# Editing a minibinder against a Nitrospira putative steroid delta-isomerase

The starting design is a helical minibinder of 63 residues, and the modelling cannot settle how it sits on its target. That target is a putative steroid delta-isomerase from an unclassified Nitrospira, possibly just one domain of it. Every structure and binding effect described here is a computational prediction, not a measurement.

Target sequence: MTSENVPAVVARYFSAIGEMDPDAWAACFAEQGTSYEPGSPTPLQGHAALRQFLAGVLGAFEKITMTQDHVFLSGNRVAVKFTGRGTGKNGRAVVFEGIDVFEINQEGKIQTMWGYWNPAAMMAQLQG

Starting binder: DIEELIEFLKSMDKGGLKFIAQMFGFNDEEYELLLKIKDGDYSEDDDDEIKEIKKKMKEKRKQ

Structure prediction before any mutation:
Amino acid sequence: MTSENVPAVVARYFSAIGEMDPDAWAACFAEQGTSYEPGSPTPLQGHAALRQFLAGVLGAFEKITMTQDHVFLSGNRVAVKFTGRGTGKNGRAVVFEGIDVFEINQEGKIQTMWGYWNPAAMMAQLQG
Amino acid sequence: DIEELIEFLKSMDKGGLKFIAQMFGFNDEEYELLLKIKDGDYSEDDDDEIKEIKKKMKEKRKQ
């Protein structure tokens, strides 16, 4: 449980994943926003890179749902412990957890995100 | 056992295969194998490499 208001853009970030909408997800970031993802060897910078990354993640899923289990806010920083639940196009179920940490700019967009999760473990569940 | 992996890889779009290659640290040859599998261009000659890819993916699952 959190006692603080969650920035709308953070809620949208997670709902866009559940809608399987990489364009809407990328739009949550500032135009030059940066995401540090464990599945990418370099930071994702700008909407094109962000869109491509999420499209790659979603490429194996038929359906995915994201839950914000715990949200912590301090100034312009937000930390979210999440659970993702999905069904692969091959019918396999997956459950994964992680933490995303956000820096929100004065326009209410994500300037920087740091992801803490294991994409290889997630994909291995889909593989069988 | 490799047939489940093959079916999974064939279900992915090209962006998803690129993501898999990045996640598991696949080299250029391994990435080209993923593309061959997606396009249906693989053969029995590829079975040993496919088994190696499966092993790499299973090792990462336990981390």
């Amino acid at each position: 449980m959190t006692s603080e208001n969650v920035p709308a853009v953070v809620a949208r970030y997670f709902s866009a994943i559940g809608e399987m909408d990489p364009d809407a997800w990328a739009a949550c970031f500032a135009e030059q926003g940066t995401s540090y993802e464990p599945g990418s060897p370099t930071p994702l910078q700008g909407h094109a890179a962000l869109r491509q990354f999420l499209a790659g993640v979603l490429g194996a899923f038929e359906k995915i749902t994201m839950t914000q289990d715990h949200v912590f806010l301090s100034g312009n920083r937000v930390a979210v412990k999440f659970t993702g639940r999905g069904t692969g196009k091959n019918g396999r179920a997956v459950v994964f957890e992680g933490i995303d940490v956000f820096e929100i700019n004065q326009e209410g967009k994500i300037q920087t995100m740091w992801g803490y999760w294991n994409p290889a473990a997630m994909m291995a569940q889909l593989q069988g | 056992d490799i047939e489940e992996l093959i079916e999974f890889l064939k279900s992915m779009d090209k962006g998803g295969l690129k993501f898999i290659a990045q996640m598991f640290g696949f080299n250029d040859e391994e990435y080209e194998l993923l593309l061959k599998i997606k396009d249906g261009d693989y053969s029995e000659d590829d079975d040993d490499e496919i088994k190696e890819i499966k092993k790499k993916m299973k090792e990462k699952r336990k981390q």

Each trial edits the binder and is compared with the best design so far.

## Trial 1: p.Phe8Trp, p.Phe19His and p.Phe24Gly

These edits replace one phenylalanine in the binder's first helix and two in its second, none with established contacts. Should they be adopted, the target is predicted to be held more weakly. The placement remains uncertain, so contacts cannot explain the result, and the starting design stays.

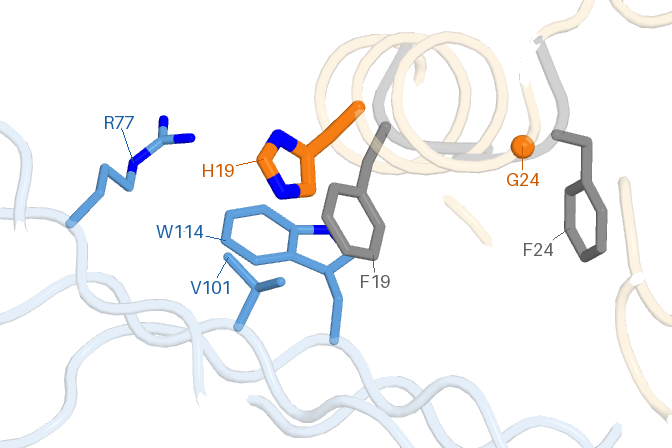
Edits p.Phe19His and p.Phe24Gly near target Arg77, Val101 and Trp114, with the old binder laid onto the new pose (old side chains gray, new ones orange, target residues blue). Only one of the repeated predictions is pictured each time, with dashes for its possible hydrogen bonds; the discussion ignores those that don't recur across predictions.

## Trial 2: p.Asp13Thr, p.Met23Val and p.Phe24Tyr

Binder Asp13 lies in a loop, and Met23 and Phe24 in the second helix, all without known partners. Predicted affinity following these edits turns out higher, and all three are carried forward.

The binder now has a well-defined position. Thr13 rests on target Gly59, Val23 on target Pro119 and Ala120, and Tyr24 meets target Ala120 while hydrogen-bonding to Gln127. Compact side chains plausibly suit these small partners, and tyrosine adds a hydroxyl that phenylalanine lacks, but no single edit can take the credit.

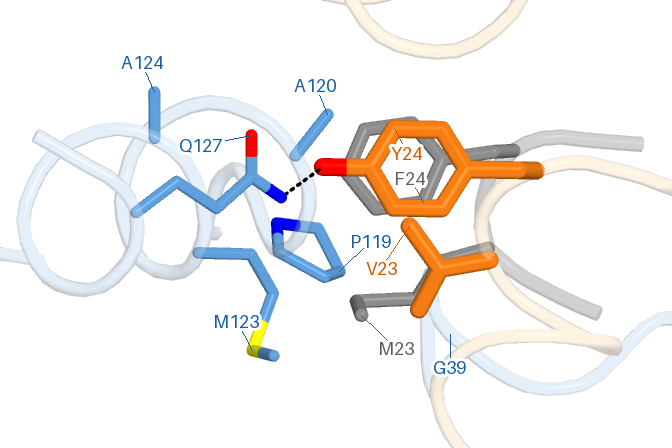
Edits p.Met23Val and p.Phe24Tyr with target Gly39, Pro119, Ala120, Met123, Ala124 and Gln127.

## Trial 3: p.Gly16His

Gly16, in the binder's second helix, just grazes target Gly56 and Gly59. With histidine in its place, what follows for predicted binding is severe impairment, and the edit is dropped. The binder can no longer be placed reliably. Facing glycines let helices approach closely, so there is probably no room for a ring.

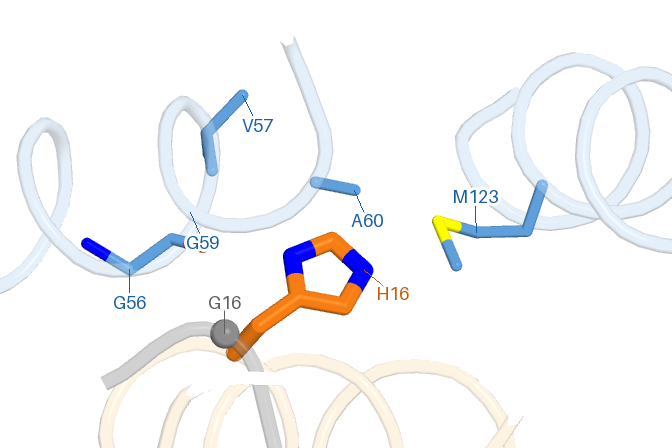
Edit p.Gly16His with target Gly56, Val57, Gly59, Ala60 and Met123.

## Trial 4: p.Lys18Val, p.Phe19Ser and p.Arg61Trp

Binder Lys18 brushes target Gln52, while Phe19 nestles among target Phe53, Gly56, Val57 and Met123. Arg61, in the binder's fourth helix, leans on target Ala124. Once these edits are made, the modelled interaction is badly undermined, and none is kept.

The variant has no dependable placement. Trading Phe19 for a small polar serine would empty a hydrophobic patch, making it the likeliest cause, though the other edits may contribute.

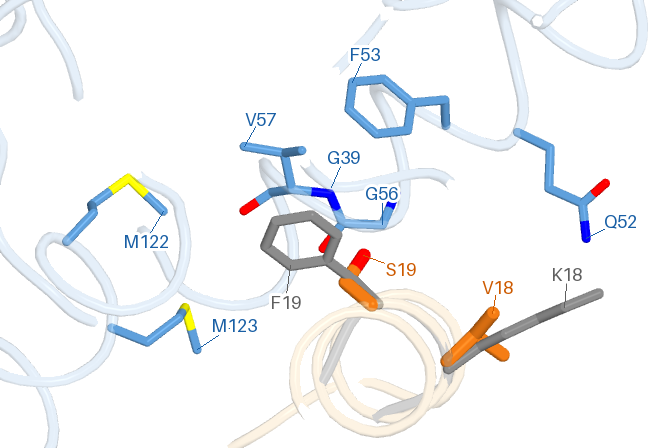
Edits p.Phe19Ser and p.Lys18Val, laid onto the earlier design's pose, with target Gly39, Gln52, Phe53, Gly56, Val57, Met122 and Met123.

## Trial 5: p.Phe8Gln, p.Lys18Arg and p.Arg61Met

Binder Phe8 lies against target Leu126 and Gln127, Lys18 skims target Gln52, and Arg61 touches target Ala124. Should these edits be adopted, the target is expected to be held far more weakly, so they are set aside.

The binder's position again becomes uncertain. Polar glutamine is probably a poor substitute for a ring beside leucine, although this trial cannot separate the three effects.

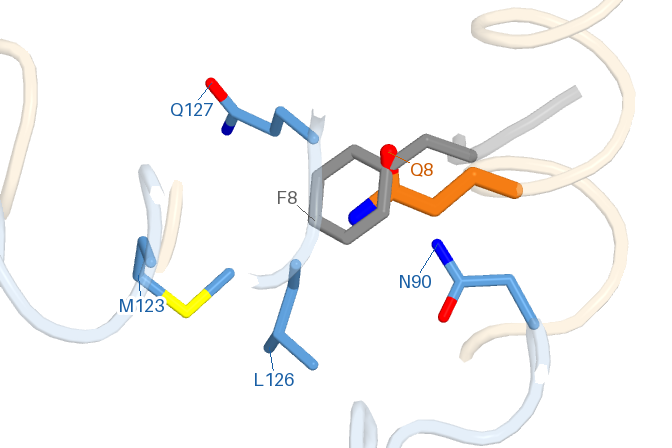
Edit p.Phe8Gln with target Asn90, Met123, Leu126 and Gln127.

## Trial 6: p.Gly15Asp

Gly15, early in the binder's second helix, makes only glancing contact with target Gly56. Computed affinity following this edit turns out higher, and it is carried forward.

Asp15 rests against target Ala55 and hydrogen-bonds to Gln52, while binder Thr13 gains a backbone-to-backbone hydrogen bond with target Gly59. This position evidently has room for a short polar side chain, which may also steady the neighboring loop. The Gln52 bond does not persist in later models, so it is a doubtful explanation on its own.

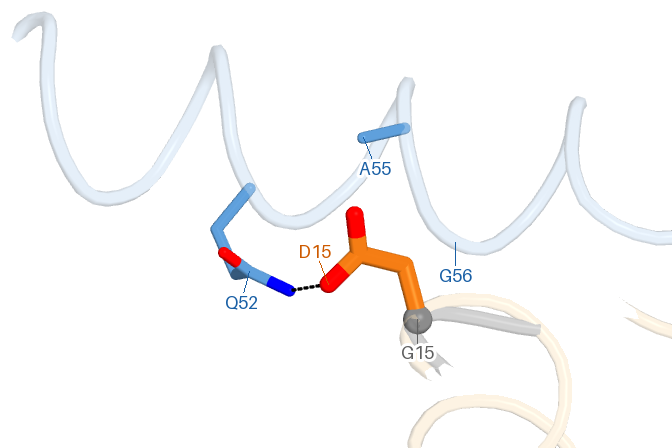
Edit p.Gly15Asp with target Gln52, Ala55 and Gly56.

## Trial 7: p.Arg61Glu

Binder Arg61 sits against target Ala124. When it is changed to glutamate, what follows for predicted binding is enhancement, and the edit joins the best design so far.

Glu61 touches both Ala120 and Ala124 of the target and hydrogen-bonds to its Gln127, while binder Met57 loses its packing against that glutamine. The shorter side chain seems to fit along the alanines, with its carboxylate placed to accept a bond from the glutamine amide.

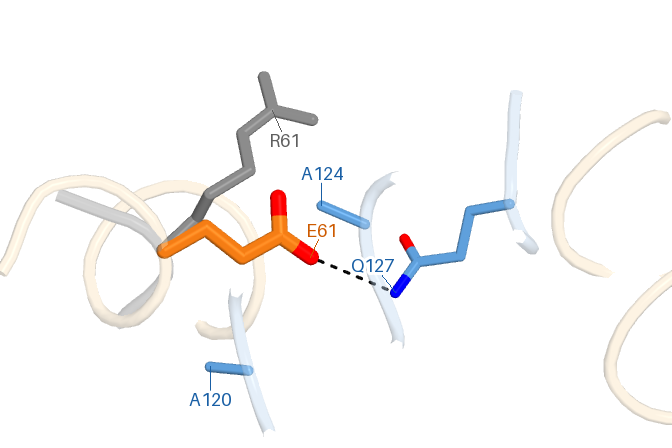
Edit p.Arg61Glu with target Ala120, Ala124 and Gln127.

## Trial 8: p.Ile20Tyr

Ile20, in the binder's second helix, presses on target Met123. Once tyrosine replaces it, the predicted interaction is weakened, so isoleucine stays.

Tyr20 keeps that contact and hydrogen-bonds to target Gln127, and binder Gln22 gains a bond to the backbone of target Gly39. However, binder Glu61 loses target Ala120. The larger ring may crowd its neighbors, and extra hydrogen bonds need not repay a poorer fit.

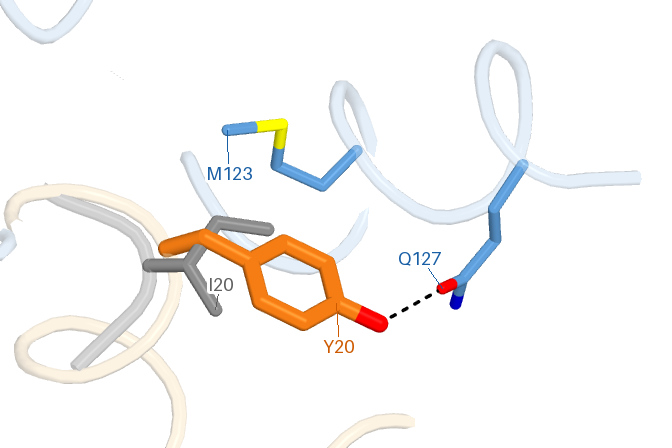
Edit p.Ile20Tyr with target Met123 and Gln127.

## Trial 9: p.Met12Phe

Met12, in the loop after the binder's first helix, covers target Gly59 and Ala60. Should phenylalanine be adopted, the target is predicted to be held much more weakly, and the edit is discarded.

Phe12 keeps both contacts and reaches target Met123. Yet binder Ser11 leaves target Lys89, Phe19 leaves target Gly39, and Thr13 loses its backbone bond to target Gly59. A rigid ring probably shifts a loop that flexible methionine allows to settle.

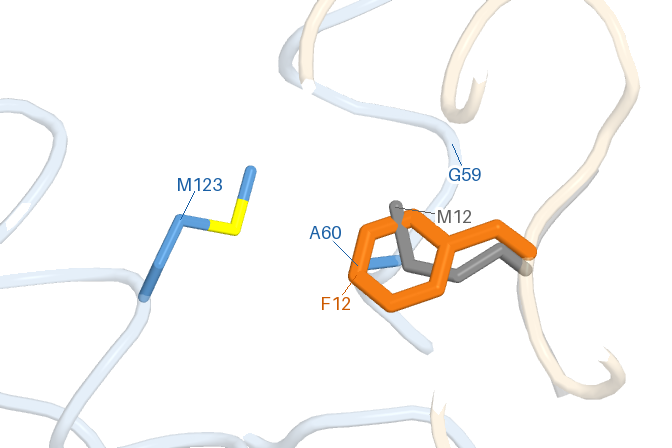
Edit p.Met12Phe with target Gly59, Ala60 and Met123.

## Trial 10: p.Asn27Thr

Asn27 lies in a binder loop and has no lasting contact with the target. Predicted affinity following the edit turns out essentially unchanged, and asparagine is retained. Thr27 also stays clear of the target, which likely explains the indifference. Binder Met57 regains its packing against target Gln127, with no evident benefit.

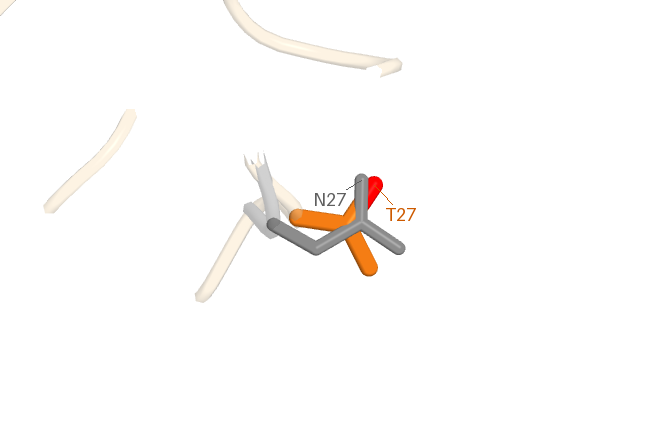
Edit p.Asn27Thr, with no target residue close enough to be drawn.

## Trial 11: p.Gly16Gln

Binder Gly16 now lightly touches target Ala55, Gly56 and Gly59. With glutamine here, what follows for modelled binding is a large impairment, and glycine remains.

Gln16 contacts target Gly56 and Gly59 and hydrogen-bonds to the latter's backbone, while binder Phe8 gains target Met123. But binder Thr13 loses its own backbone bond to target Gly59, Met12 leaves target Ala60, and Ser11 leaves target Lys89. The added side chain appears to displace the loop.

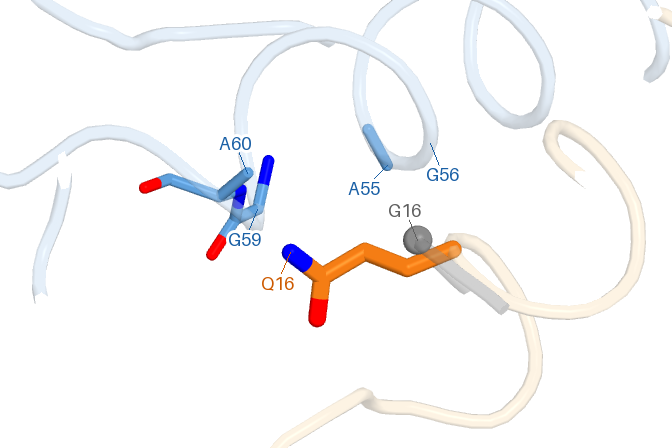
Edit p.Gly16Gln with target Ala55, Gly56, Gly59 and Ala60.

## Trial 12: p.Phe8Ile

Binder Phe8 spans target Leu126 and Gln127. Once it becomes isoleucine, the computed interaction is undermined, and the edit is not kept.

Ile8 reaches only target Gln127. Binder Phe19 gains target Met122 but loses Gly39, and binder Ser11 loses target Lys89. Being hydrophobic is apparently not enough here, and the ring's reach toward target Leu126 may help position the first helix.

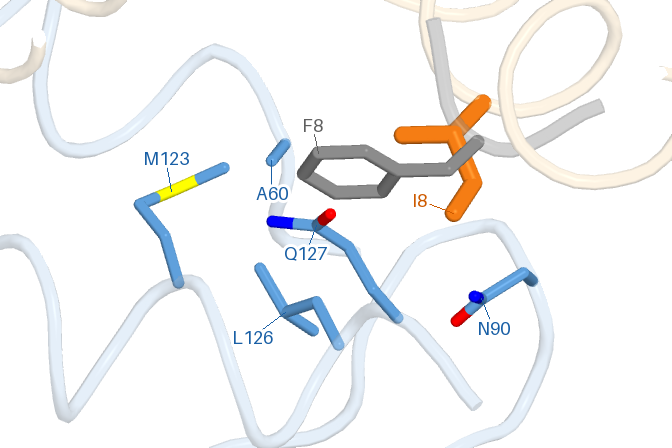
Edit p.Phe8Ile with target Ala60, Asn90, Met123, Leu126 and Gln127.

## Trial 13: p.Gly16Val

Binder Gly16 skims target Ala55, Gly56 and Gly59. Should valine be adopted, the target is expected to be held more weakly, so glycine stays.

Val16 sits on target Gly59, while binder Thr13 loses both its packing and its backbone bond there, and Ser11 loses target Lys89. Binder Phe8 and Phe19 pick up target Met123 and Met122, respectively. Valine costs less than histidine or glutamine, but even this compact side chain seems too bulky.

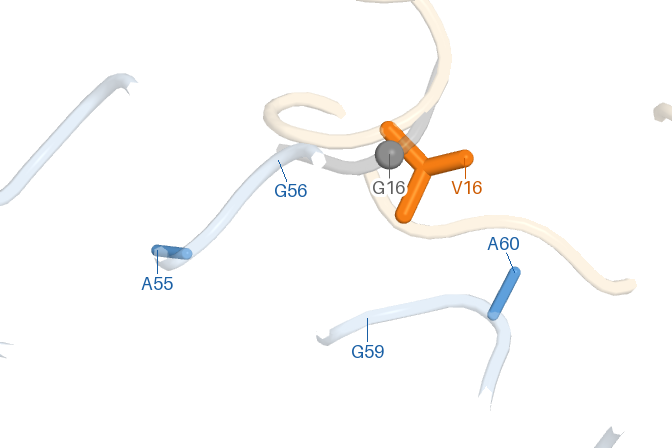
Edit p.Gly16Val with target Ala55, Gly56, Gly59 and Ala60.

## Trial 14: p.Glu4Gln, p.Leu9Ile and p.Met12Phe

In the binder's first helix, Glu4 forms a salt bridge with target Arg92 and Leu9 has no regular partner. Binder Met12 covers target Gly59 and Ala60. Predicted affinity following these edits turns out far lower, and all are dropped.

Neutral Gln4 only brushes target Arg92, Ile9 stays off the interface, and Phe12 again adds target Met123. Binder Ser11, Phe19 and Tyr24 lose target Lys89, Pro119 and Ala120, respectively. Since p.Met12Phe is very costly alone, the salt bridge's worth remains unclear.

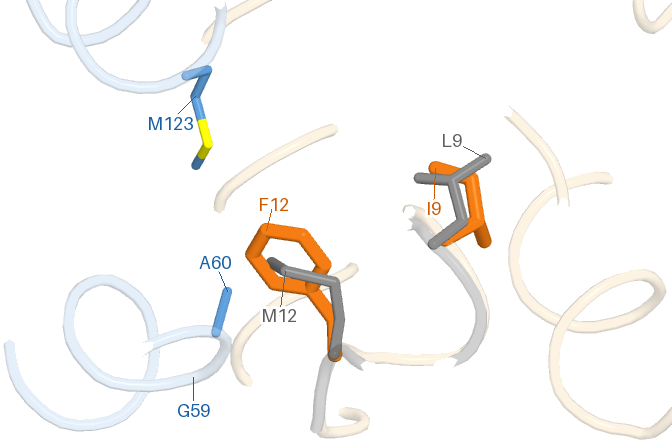
Edits p.Met12Phe and p.Leu9Ile with target Gly59, Ala60 and Met123.

## Trial 15: p.Ser11Asn, p.Asp15Thr and p.Val23Phe

Binder Ser11 meets target Lys89 and Asn90, Asp15 meets target Ala55, and Val23 meets target Pro119 and Ala120. When all three change, what follows for predicted binding is impairment, and none is carried forward.

Each replacement keeps those partners, and Phe23 adds target Gly39. Meanwhile, binder Phe19 loses target Pro119 and Tyr24 loses target Ala120. The new ring may crowd these neighbors, but its effect is not isolated.

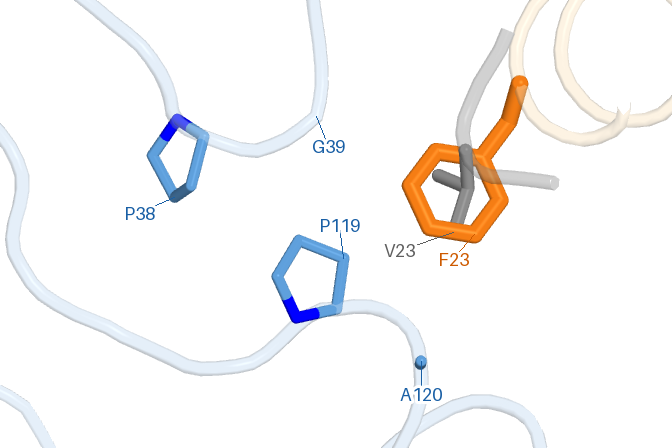
Edit p.Val23Phe with target Pro38, Gly39, Pro119 and Ala120.

## Trial 16: p.Gly16Val, p.Gln22Glu and p.Met57Ala

Binder Gly16 grazes target Ala55, Gly56 and Gly59, Gln22 lies against target Pro41, and Met57 only just reaches target Gln127. Once these edits are made, the predicted interaction is severely undermined, and they are discarded.

No reliable placement survives. Valine at position 16 does less harm alone, so the other edits probably add to the damage, singly or together.

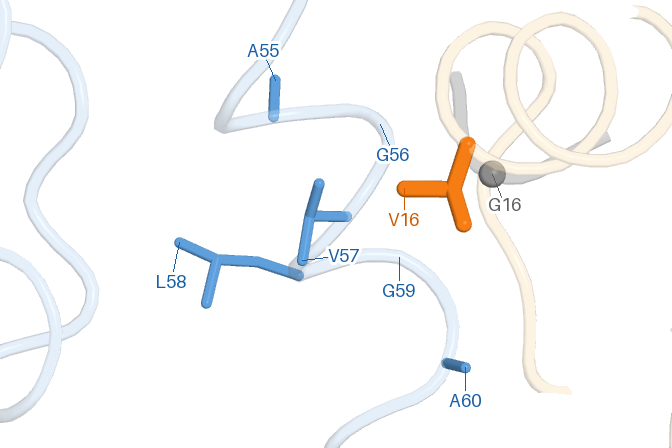
Edit p.Gly16Val, laid onto the earlier design's pose, with target Ala55, Gly56, Val57, Leu58, Gly59 and Ala60.

## The best design overall

The design from trial 7 is the overall best, carrying p.Asp13Thr, p.Gly15Asp, p.Met23Val, p.Phe24Tyr and p.Arg61Glu. It has a confidently modelled interface and is predicted to bind far better than the starting design.

Final binder: DIEELIEFLKSMTKDGLKFIAQVYGFNDEEYELLLKIKDGDYSEDDDDEIKEIKKKMKEKEKQ

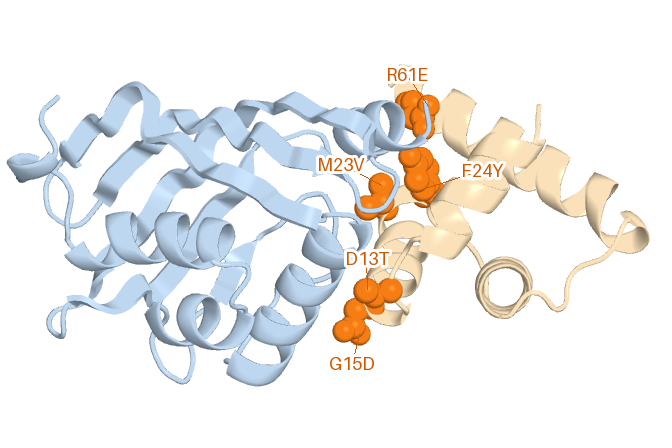
The whole final complex, with the target pale blue, the binder pale orange and side chains that differ from the start as orange spheres.

## What this target wants from a binder

The predictions favor a close, largely hydrophobic fit against two target helices, spanning Gln52 to Ala60 and Pro119 to Gln127. Binder Phe19 bridges them, touching target Phe53, Gly56, Val57, Pro119 and Met123, plus Gly39 in a loop. Around that ring, the favored binder residues are aliphatic Ile20 against target Met123, compact Val23 against target Pro119 and Ala120, and aromatic Phe8 reaching target Leu126.

Beside target Gly56 and Gly59, the predictions favor glycine at binder position 16, flexible methionine at 12 and short, polar aspartate at 15. These appear to let binder Thr13 make its backbone bond to target Gly59. Binder Tyr24 and Glu61 combine packing with hydrogen bonds to target Gln127. At the edges, binder Glu4 pairs with target Arg92, Ser11 meets target Lys89 and Asn90, and Gln22 meets target Pro41, though none is tested alone.

The predictions argue against adding a side chain at binder position 16, putting rings at 12 or 20, or removing the ring at 8 and, less certainly, at 19. A bulkier residue often gains a contact of its own while its neighbors lose theirs, so judge each edit across the whole interface.